A phenylalanine on a target helix lies at the heart of this site, where both helices of the starting binder meet it. The target is a bacterial protein with a small heat shock protein (SHSP) domain, and the binder is a 64-residue minibinder. Nothing here is measured: structures and outcomes alike are predictions.

Target sequence: MILNFNQFENQNFFNGNPSDTFKDLGKQVFNYFSTPSFVTNIYETDELYYLEAELAGVNKEDISIDFNNNTLTIQATRSAKYKSEQLILDERNFESLMRQFDFEAVDKQHITASFENGLLTITLPKIKPSNETTSSTSIPIS

Starting binder: DIYLEMQLLRALEIFKNRLIAYARAIWNARKRGDHERAEYLSRRSDNSYIMMGMVYAEFMRRAQ

Modelled complex:
Amino acid sequence: MILNFNQFENQNFFNGNPSDTFKDLGKQVFNYFSTPSFVTNIYETDELYYLEAELAGVNKEDISIDFNNNTLTIQATRSAKYKSEQLILDERNFESLMRQFDFEAVDKQHITASFENGLLTITLPKIKPSNETTSSTSIPIS
Amino acid sequence: DIYLEMQLLRALEIFKNRLIAYARAIWNARKRGDHERAEYLSRRSDNSYIMMGMVYAEFMRRAQ
Repeated sequence: MILNFNQFENQNFFNGNPSDTFKDLGKQVFNYFSTPSFVTNIYETDELYYLEAELAGVNKEDISIDFNNNTLTIQATRSAKYKSEQLILDERNFESLMRQFDFEAVDKQHITASFENGLLTITLPKIKPSNETTSSTSIPIS
Repeated sequence: DIYLEMQLLRALEIFKNRLIAYARAIWNARKRGDHERAEYLSRRSDNSYIMMGMVYAEFMRRAQ
């Protein structure tokens, strides 16, 4: 345990300056966990966003794509052949791969996706400014 | 607990991507001279760092 959670809940510690303490912790967490679960490029044109995500060794059936509140969520599972106790060099991300990306003015009814050769590609067409909904949409992968 | 770790990683990824988006939005606002919006977005970015720290601290508490 790196941090003593009782000290974070200690009124002497938090009463002094609790939001600055949490901000410093958040910056440390951000720096420690900045390595992405999988690498991604996003391109933008006047008409669309185009996303490329590298998901080598992932089955198409184990990829989930959702768009909700202007946020695209990509989740995937990559199965390990051996248990984590037998892992002696850990440079690949396994099991719960996830990233989220925010977009503006996406026509969620016309988002498309495909997965070939370990590359997930997603096209997010733009709408005209107005009439955006907040409903969630699961995106099929072809 | 793998389920708890998945919840933490999901939350951290949300905040990480949000912070990257704030950084770009702040840059764009400063570039066009909209300094009031840049300051507003900077405060929102700070709040996201605070929330990220609080989420991590809570999960570490539960992991004990």

That phenylalanine is target F30, which shares a helical surface with F22, K23, L25 and V29. Nearby target strands carry D66, Q75, M98 and Q100. Each round mutates the best design so far, called the baseline, and is compared with it.

Round 1 tests D1->S, which is predicted to be neutral. Neither side chain at the binder's N-terminus makes a steady contact with the target, so the lost charge probably matters little. The baseline stays.

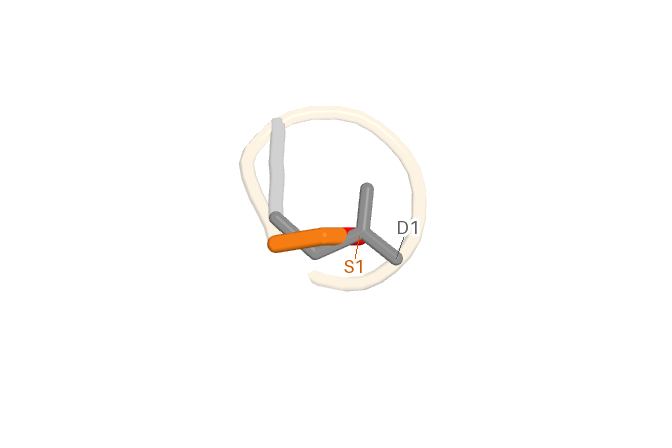
D1->S with the old binder laid onto the new pose, old side chain gray and new orange; target residues, blue in these close-ups, are too distant to appear. Each close-up shows one of several predicted models, with close polar atoms joined by dashes; the text goes by what most predictions agree on, which may be fewer bonds.

R10->Y, in round 2, ranks about level with the baseline and is not kept. R10, on helix 1, only grazes target Q75 and M98, and the tyrosine finds no steady partner. The pose shifts and binder M54 reaches target F13, with no net benefit.

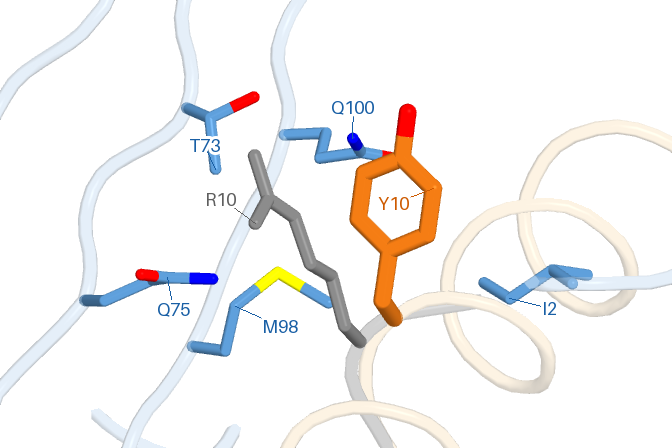
R10->Y with target T73, Q75, M98 and Q100.

Round 3 combines W27->H + A57->I and is expected to enhance affinity greatly. On helix 1, W27 has no steady contact, whereas histidine forms a hydrogen bond with target D66. On helix 2, A57 just brushes target F22 and L25, while the larger isoleucine packs against both and against F13. Binder Y49 also gains contact with target K23. A new polar pairing and a better-filled hydrophobic patch are both plausible causes, and this round cannot separate them. Both mutations enter the baseline.

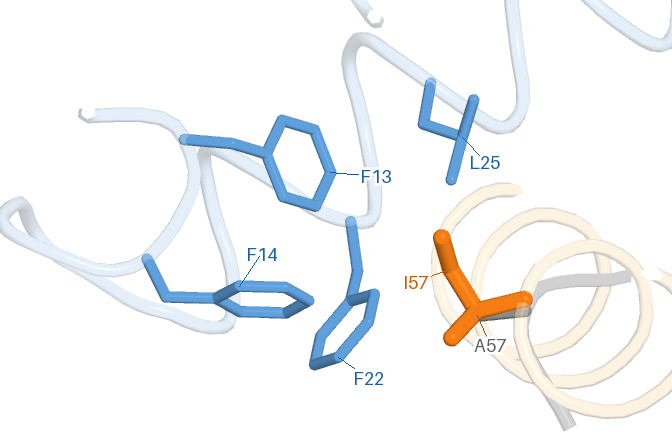
A57->I with target F13, F14, F22 and L25, the old binder laid onto the new pose.

In round 4, E13->D leaves the predicted affinity about unchanged. The helix 1 glutamate makes only glancing contact with target F33, and the shorter aspartate has no steady contact. The pose moves, parting binder M52 from target V29 and binder Y56 from target L3, without evident cost. E13 is retained.

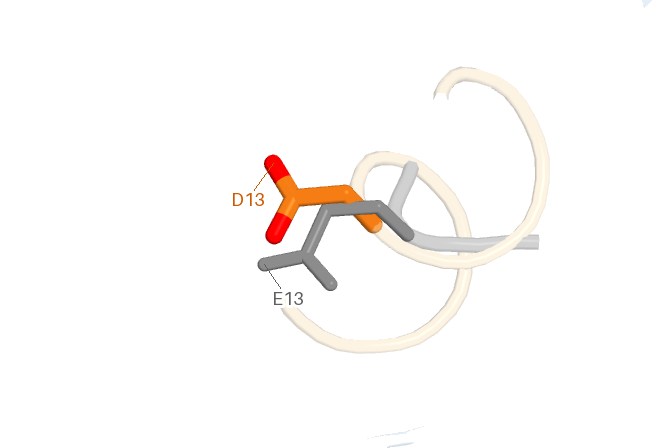
E13->D, the old binder laid onto the new pose, with no target residue near enough to draw.

L12->F comes out behind in the prediction for round 5. Leucine on helix 1 rests against target V29, and phenylalanine reaches both V29 and F33. The added contact does not explain the decline, though a rigid ring may fit here less comfortably. L12 stays.

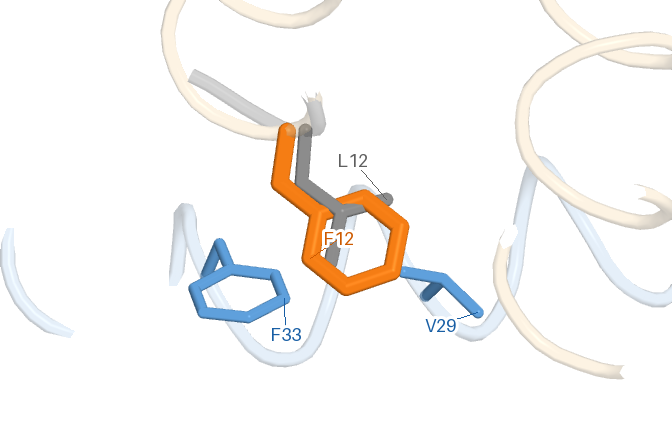
L12->F with target V29 and F33, the old binder laid onto the new pose.

Round 6 introduces D46->Y, which is predicted to destabilize the complex severely. D46, on helix 2, lies against target K23 and forms a salt bridge with it. With tyrosine, no reliable pose emerges. Lost charge, added bulk or both could be responsible, and the mutation is dropped.

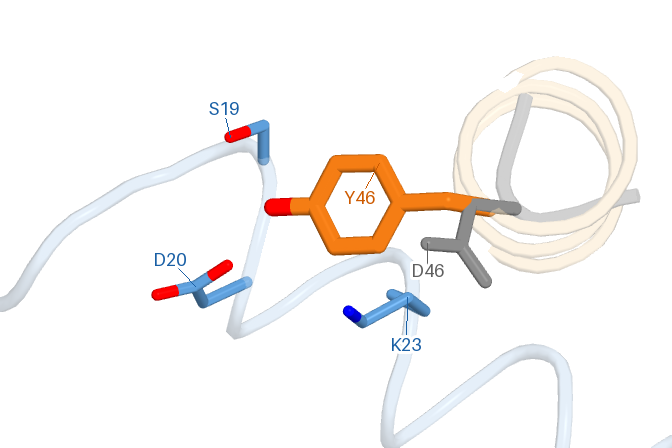
D46->Y laid onto the earlier pose, with target S19, D20 and K23.

With Q7->P, round 7 ranks better than the baseline. Neither residue at this loop position touches the target steadily, so the contacts offer no explanation. Proline restricts the backbone and might steady the lead-in to helix 1. P7 is carried forward.

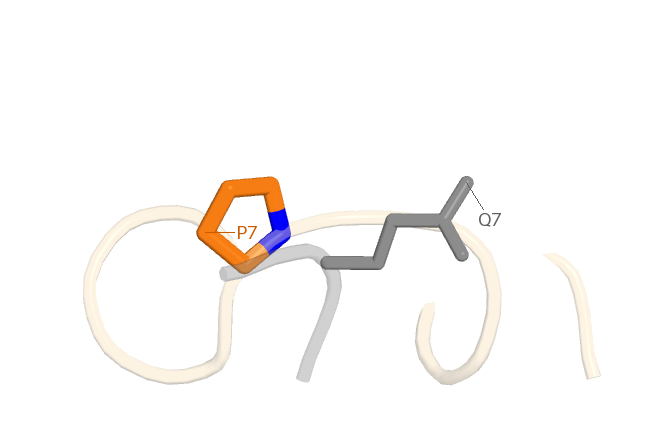
Q7->P, with no target residue close enough to show.

Round 8 pairs A23->N + R24->L, a change predicted to be strongly deleterious. In the baseline, both helix 1 residues make backbone hydrogen bonds with target Q75; A23 also packs against target M98, and R24 against Q75. The variant cannot be placed with confidence. Asparagine may crowd the strands, or leucine may suit their polar surface poorly, but the effects are not separable. Neither is kept.

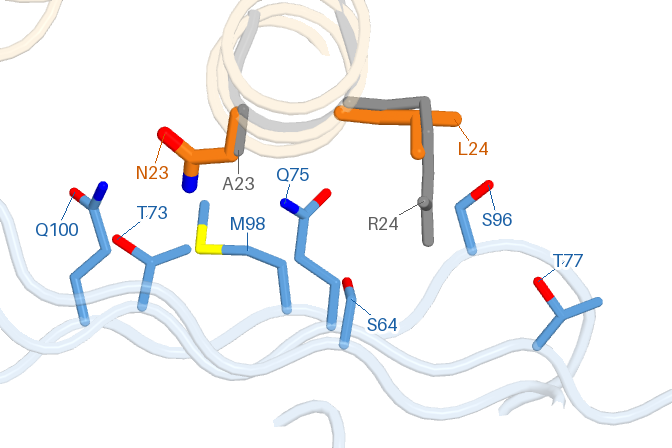
A23->N + R24->L laid onto the earlier pose, with target Q75, T77, S96 and M98.

L12->V + A23->E falls far behind in the prediction for round 9. In this baseline L12 contacts target V29 and F33, while A23 sits against M98. The variant has no dependable pose. Valine shortens a hydrophobic contact and favors helices less, and glutamate brings bulk and charge beside a methionine. Either could do the damage, and both are discarded.

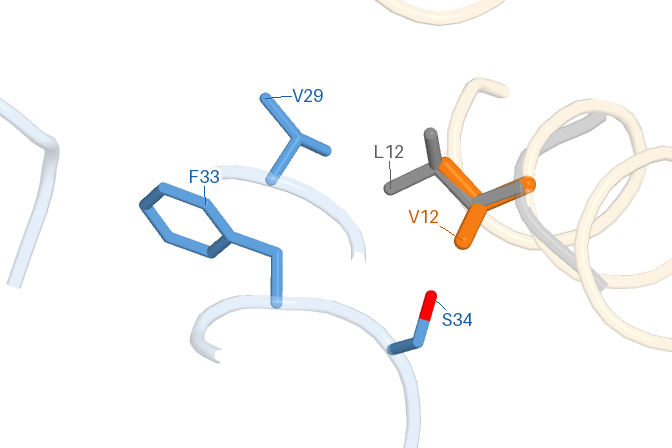
L12->V laid onto the earlier pose, with target V29, F33 and S34.

Round 10 tests A23->H alone, and it is expected to reduce affinity sharply. The close approach of A23 to target Q75 and M98 gives way to an uncertain pose. Every replacement tried here is larger and more polar than alanine, which suggests that the helix needs a small side chain to lie near the strands. A23 remains.

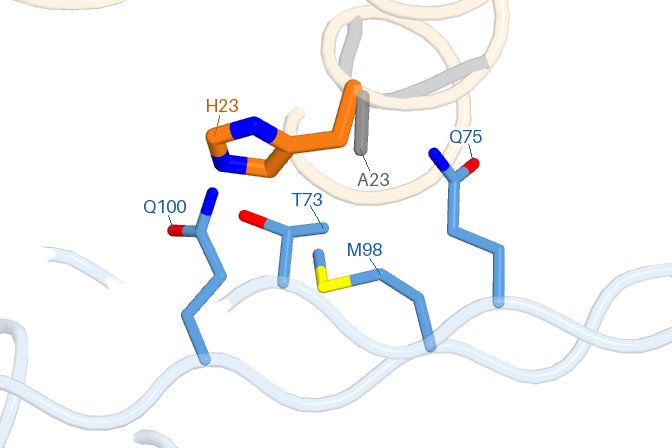
A23->H laid onto the earlier pose, with target T73, Q75, M98 and Q100.

D46->S ranks far worse in round 11 and is rejected. Serine cannot form the salt bridge with target K23, and again no trustworthy pose results. Since a small replacement fares as poorly as a large one, the missing negative charge is the likeliest common cause.

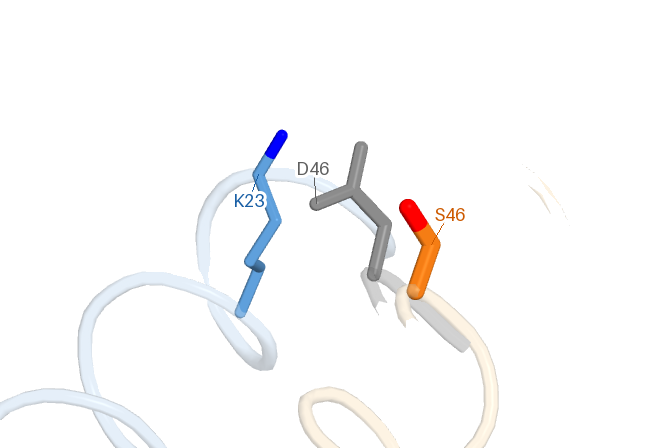
D46->S laid onto the earlier pose, with target K23.

In round 12, N28->E is predicted to be beneficial. This helix 1 position has no steady target contact before or after. Nearby, binder R24 trades its packing against target Q75 for a hydrogen bond with S96. The effect appears indirect: glutamate favors helices more than asparagine does and might help orient R24, one turn away. E28 joins the baseline.

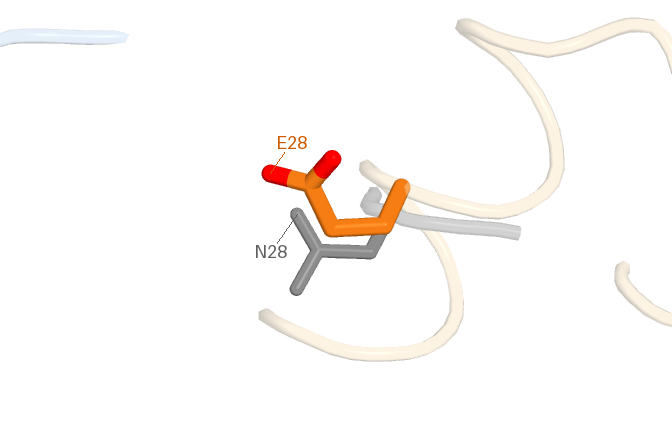
N28->E, with no target residue within drawing range.

Round 13 brings Y49->L, which is predicted to destabilize the complex greatly. From helix 2, Y49 packs against target K23, K27, F30 and Q100 and hydrogen-bonds to Q100. Leucine keeps only the lysine contacts. Binder K16 also loses its hydrogen bond to the backbone of target T35, while binder H27 gains packing on D66. The tyrosine's ring and hydroxyl seem necessary to span the target's helix and strands, and Y49 stays.

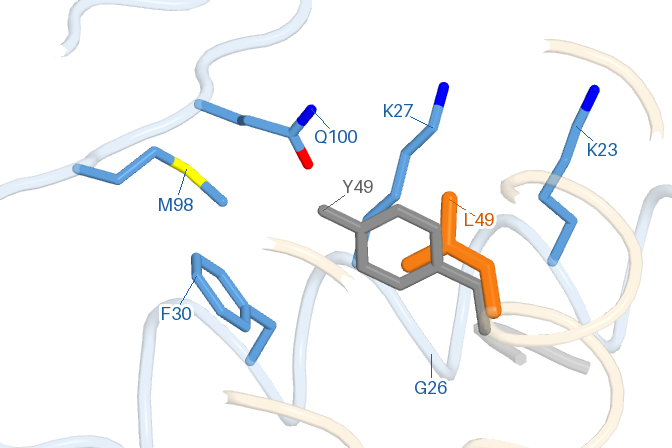
Y49->L with target K23, K27, F30 and Q100.

For M52->R, round 14 predicts a large reduction in affinity. The helix 2 methionine lies on target V29 and F30, and the arginine variant yields no convincing pose. Burying a charge against these nonpolar residues is probably costly. The baseline keeps M52.

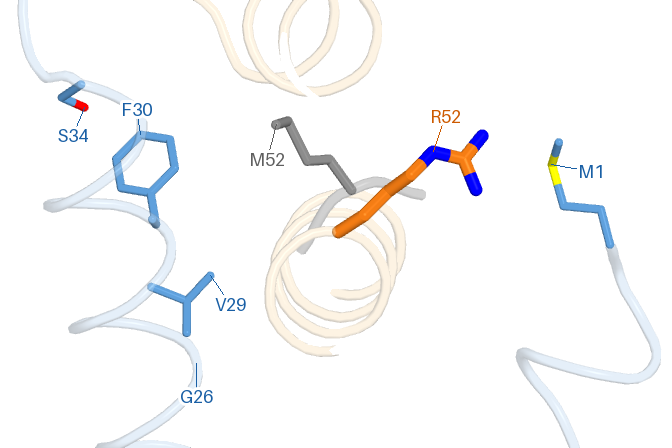
M52->R laid onto the earlier pose, with target G26, V29 and F30.

Y49->I + I50->T ranks far worse in round 15, and neither is adopted. Alongside Y49 on helix 2, I50 packs against target S19 and K23; the variant's pose is unresolved. Isoleucine, like leucine, lacks the tyrosine's reach and hydroxyl. Threonine offers less nonpolar surface at position 50, but its share of the loss is unknown.

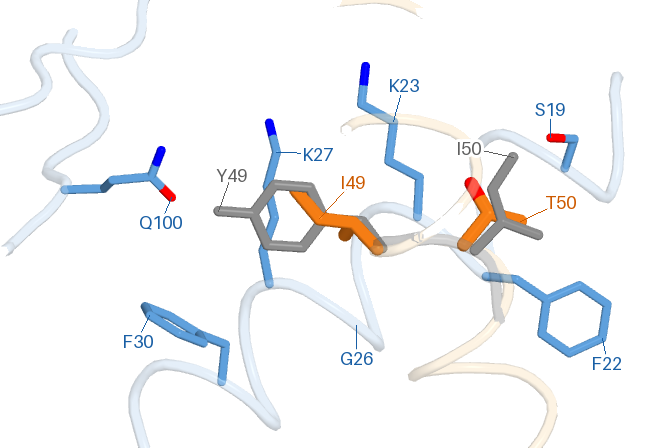
Y49->I + I50->T laid onto the earlier pose, with target S19, K23, F30 and Q100.

Round 16 applies L9->E + I57->R, predicted to be highly deleterious. L9, on helix 1, skims target F33, and glutamate makes no steady contact. I57 packs against target L25, whereas arginine lies on F22. Binder K16 loses its bond to target T35 and binder Y56 leaves F33, although binder H27 gains packing on D66. Both mutations put charge near hydrophobic surface, so either may be at fault, and neither is kept.

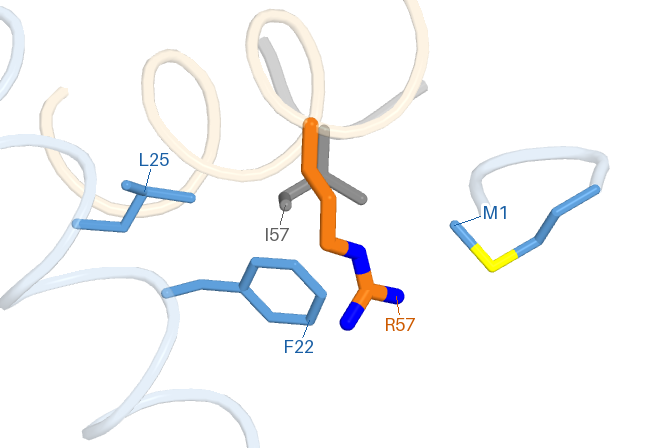
I57->R with target M1, F22 and L25, the old binder laid onto the new pose.

The best design overall is that of round 12, carrying Q7->P + W27->H + N28->E + A57->I. It ranks far better than the start, and its interface is predicted with confidence.

Final binder: DIYLEMPLLRALEIFKNRLIAYARAIHEARKRGDHERAEYLSRRSDNSYIMMGMVYIEFMRRAQ

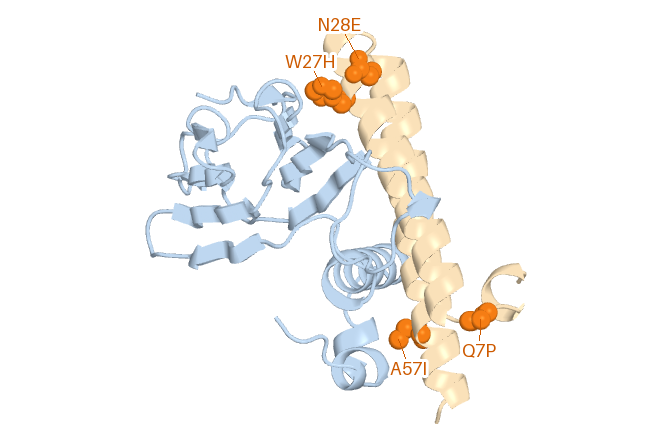
The final complex, target pale blue and binder pale orange, with side chains that differ from the start as orange spheres.

Against the target helix, the predictions favor an acidic residue at binder position 46 for K23, a tyrosine at 49 linking F30 and Q100, and a nonpolar residue such as methionine at 52 over V29 and F30. Leucine is preferred to phenylalanine at 12. Binder L19, I50, M54 and Y56 complete the modelled hydrophobic face, though none is tested alone.

Against the strands, they favor a small alanine at 23 beside target Q75 and M98. Histidine at 27, bonding to D66, and isoleucine at 57, on L25, are supported as a pair. Away from the interface, proline at 7 and glutamate at 28 also help. The predictions argue against enlarging position 23, neutralizing 46, making 49 aliphatic, or placing charges against the target's hydrophobic patch.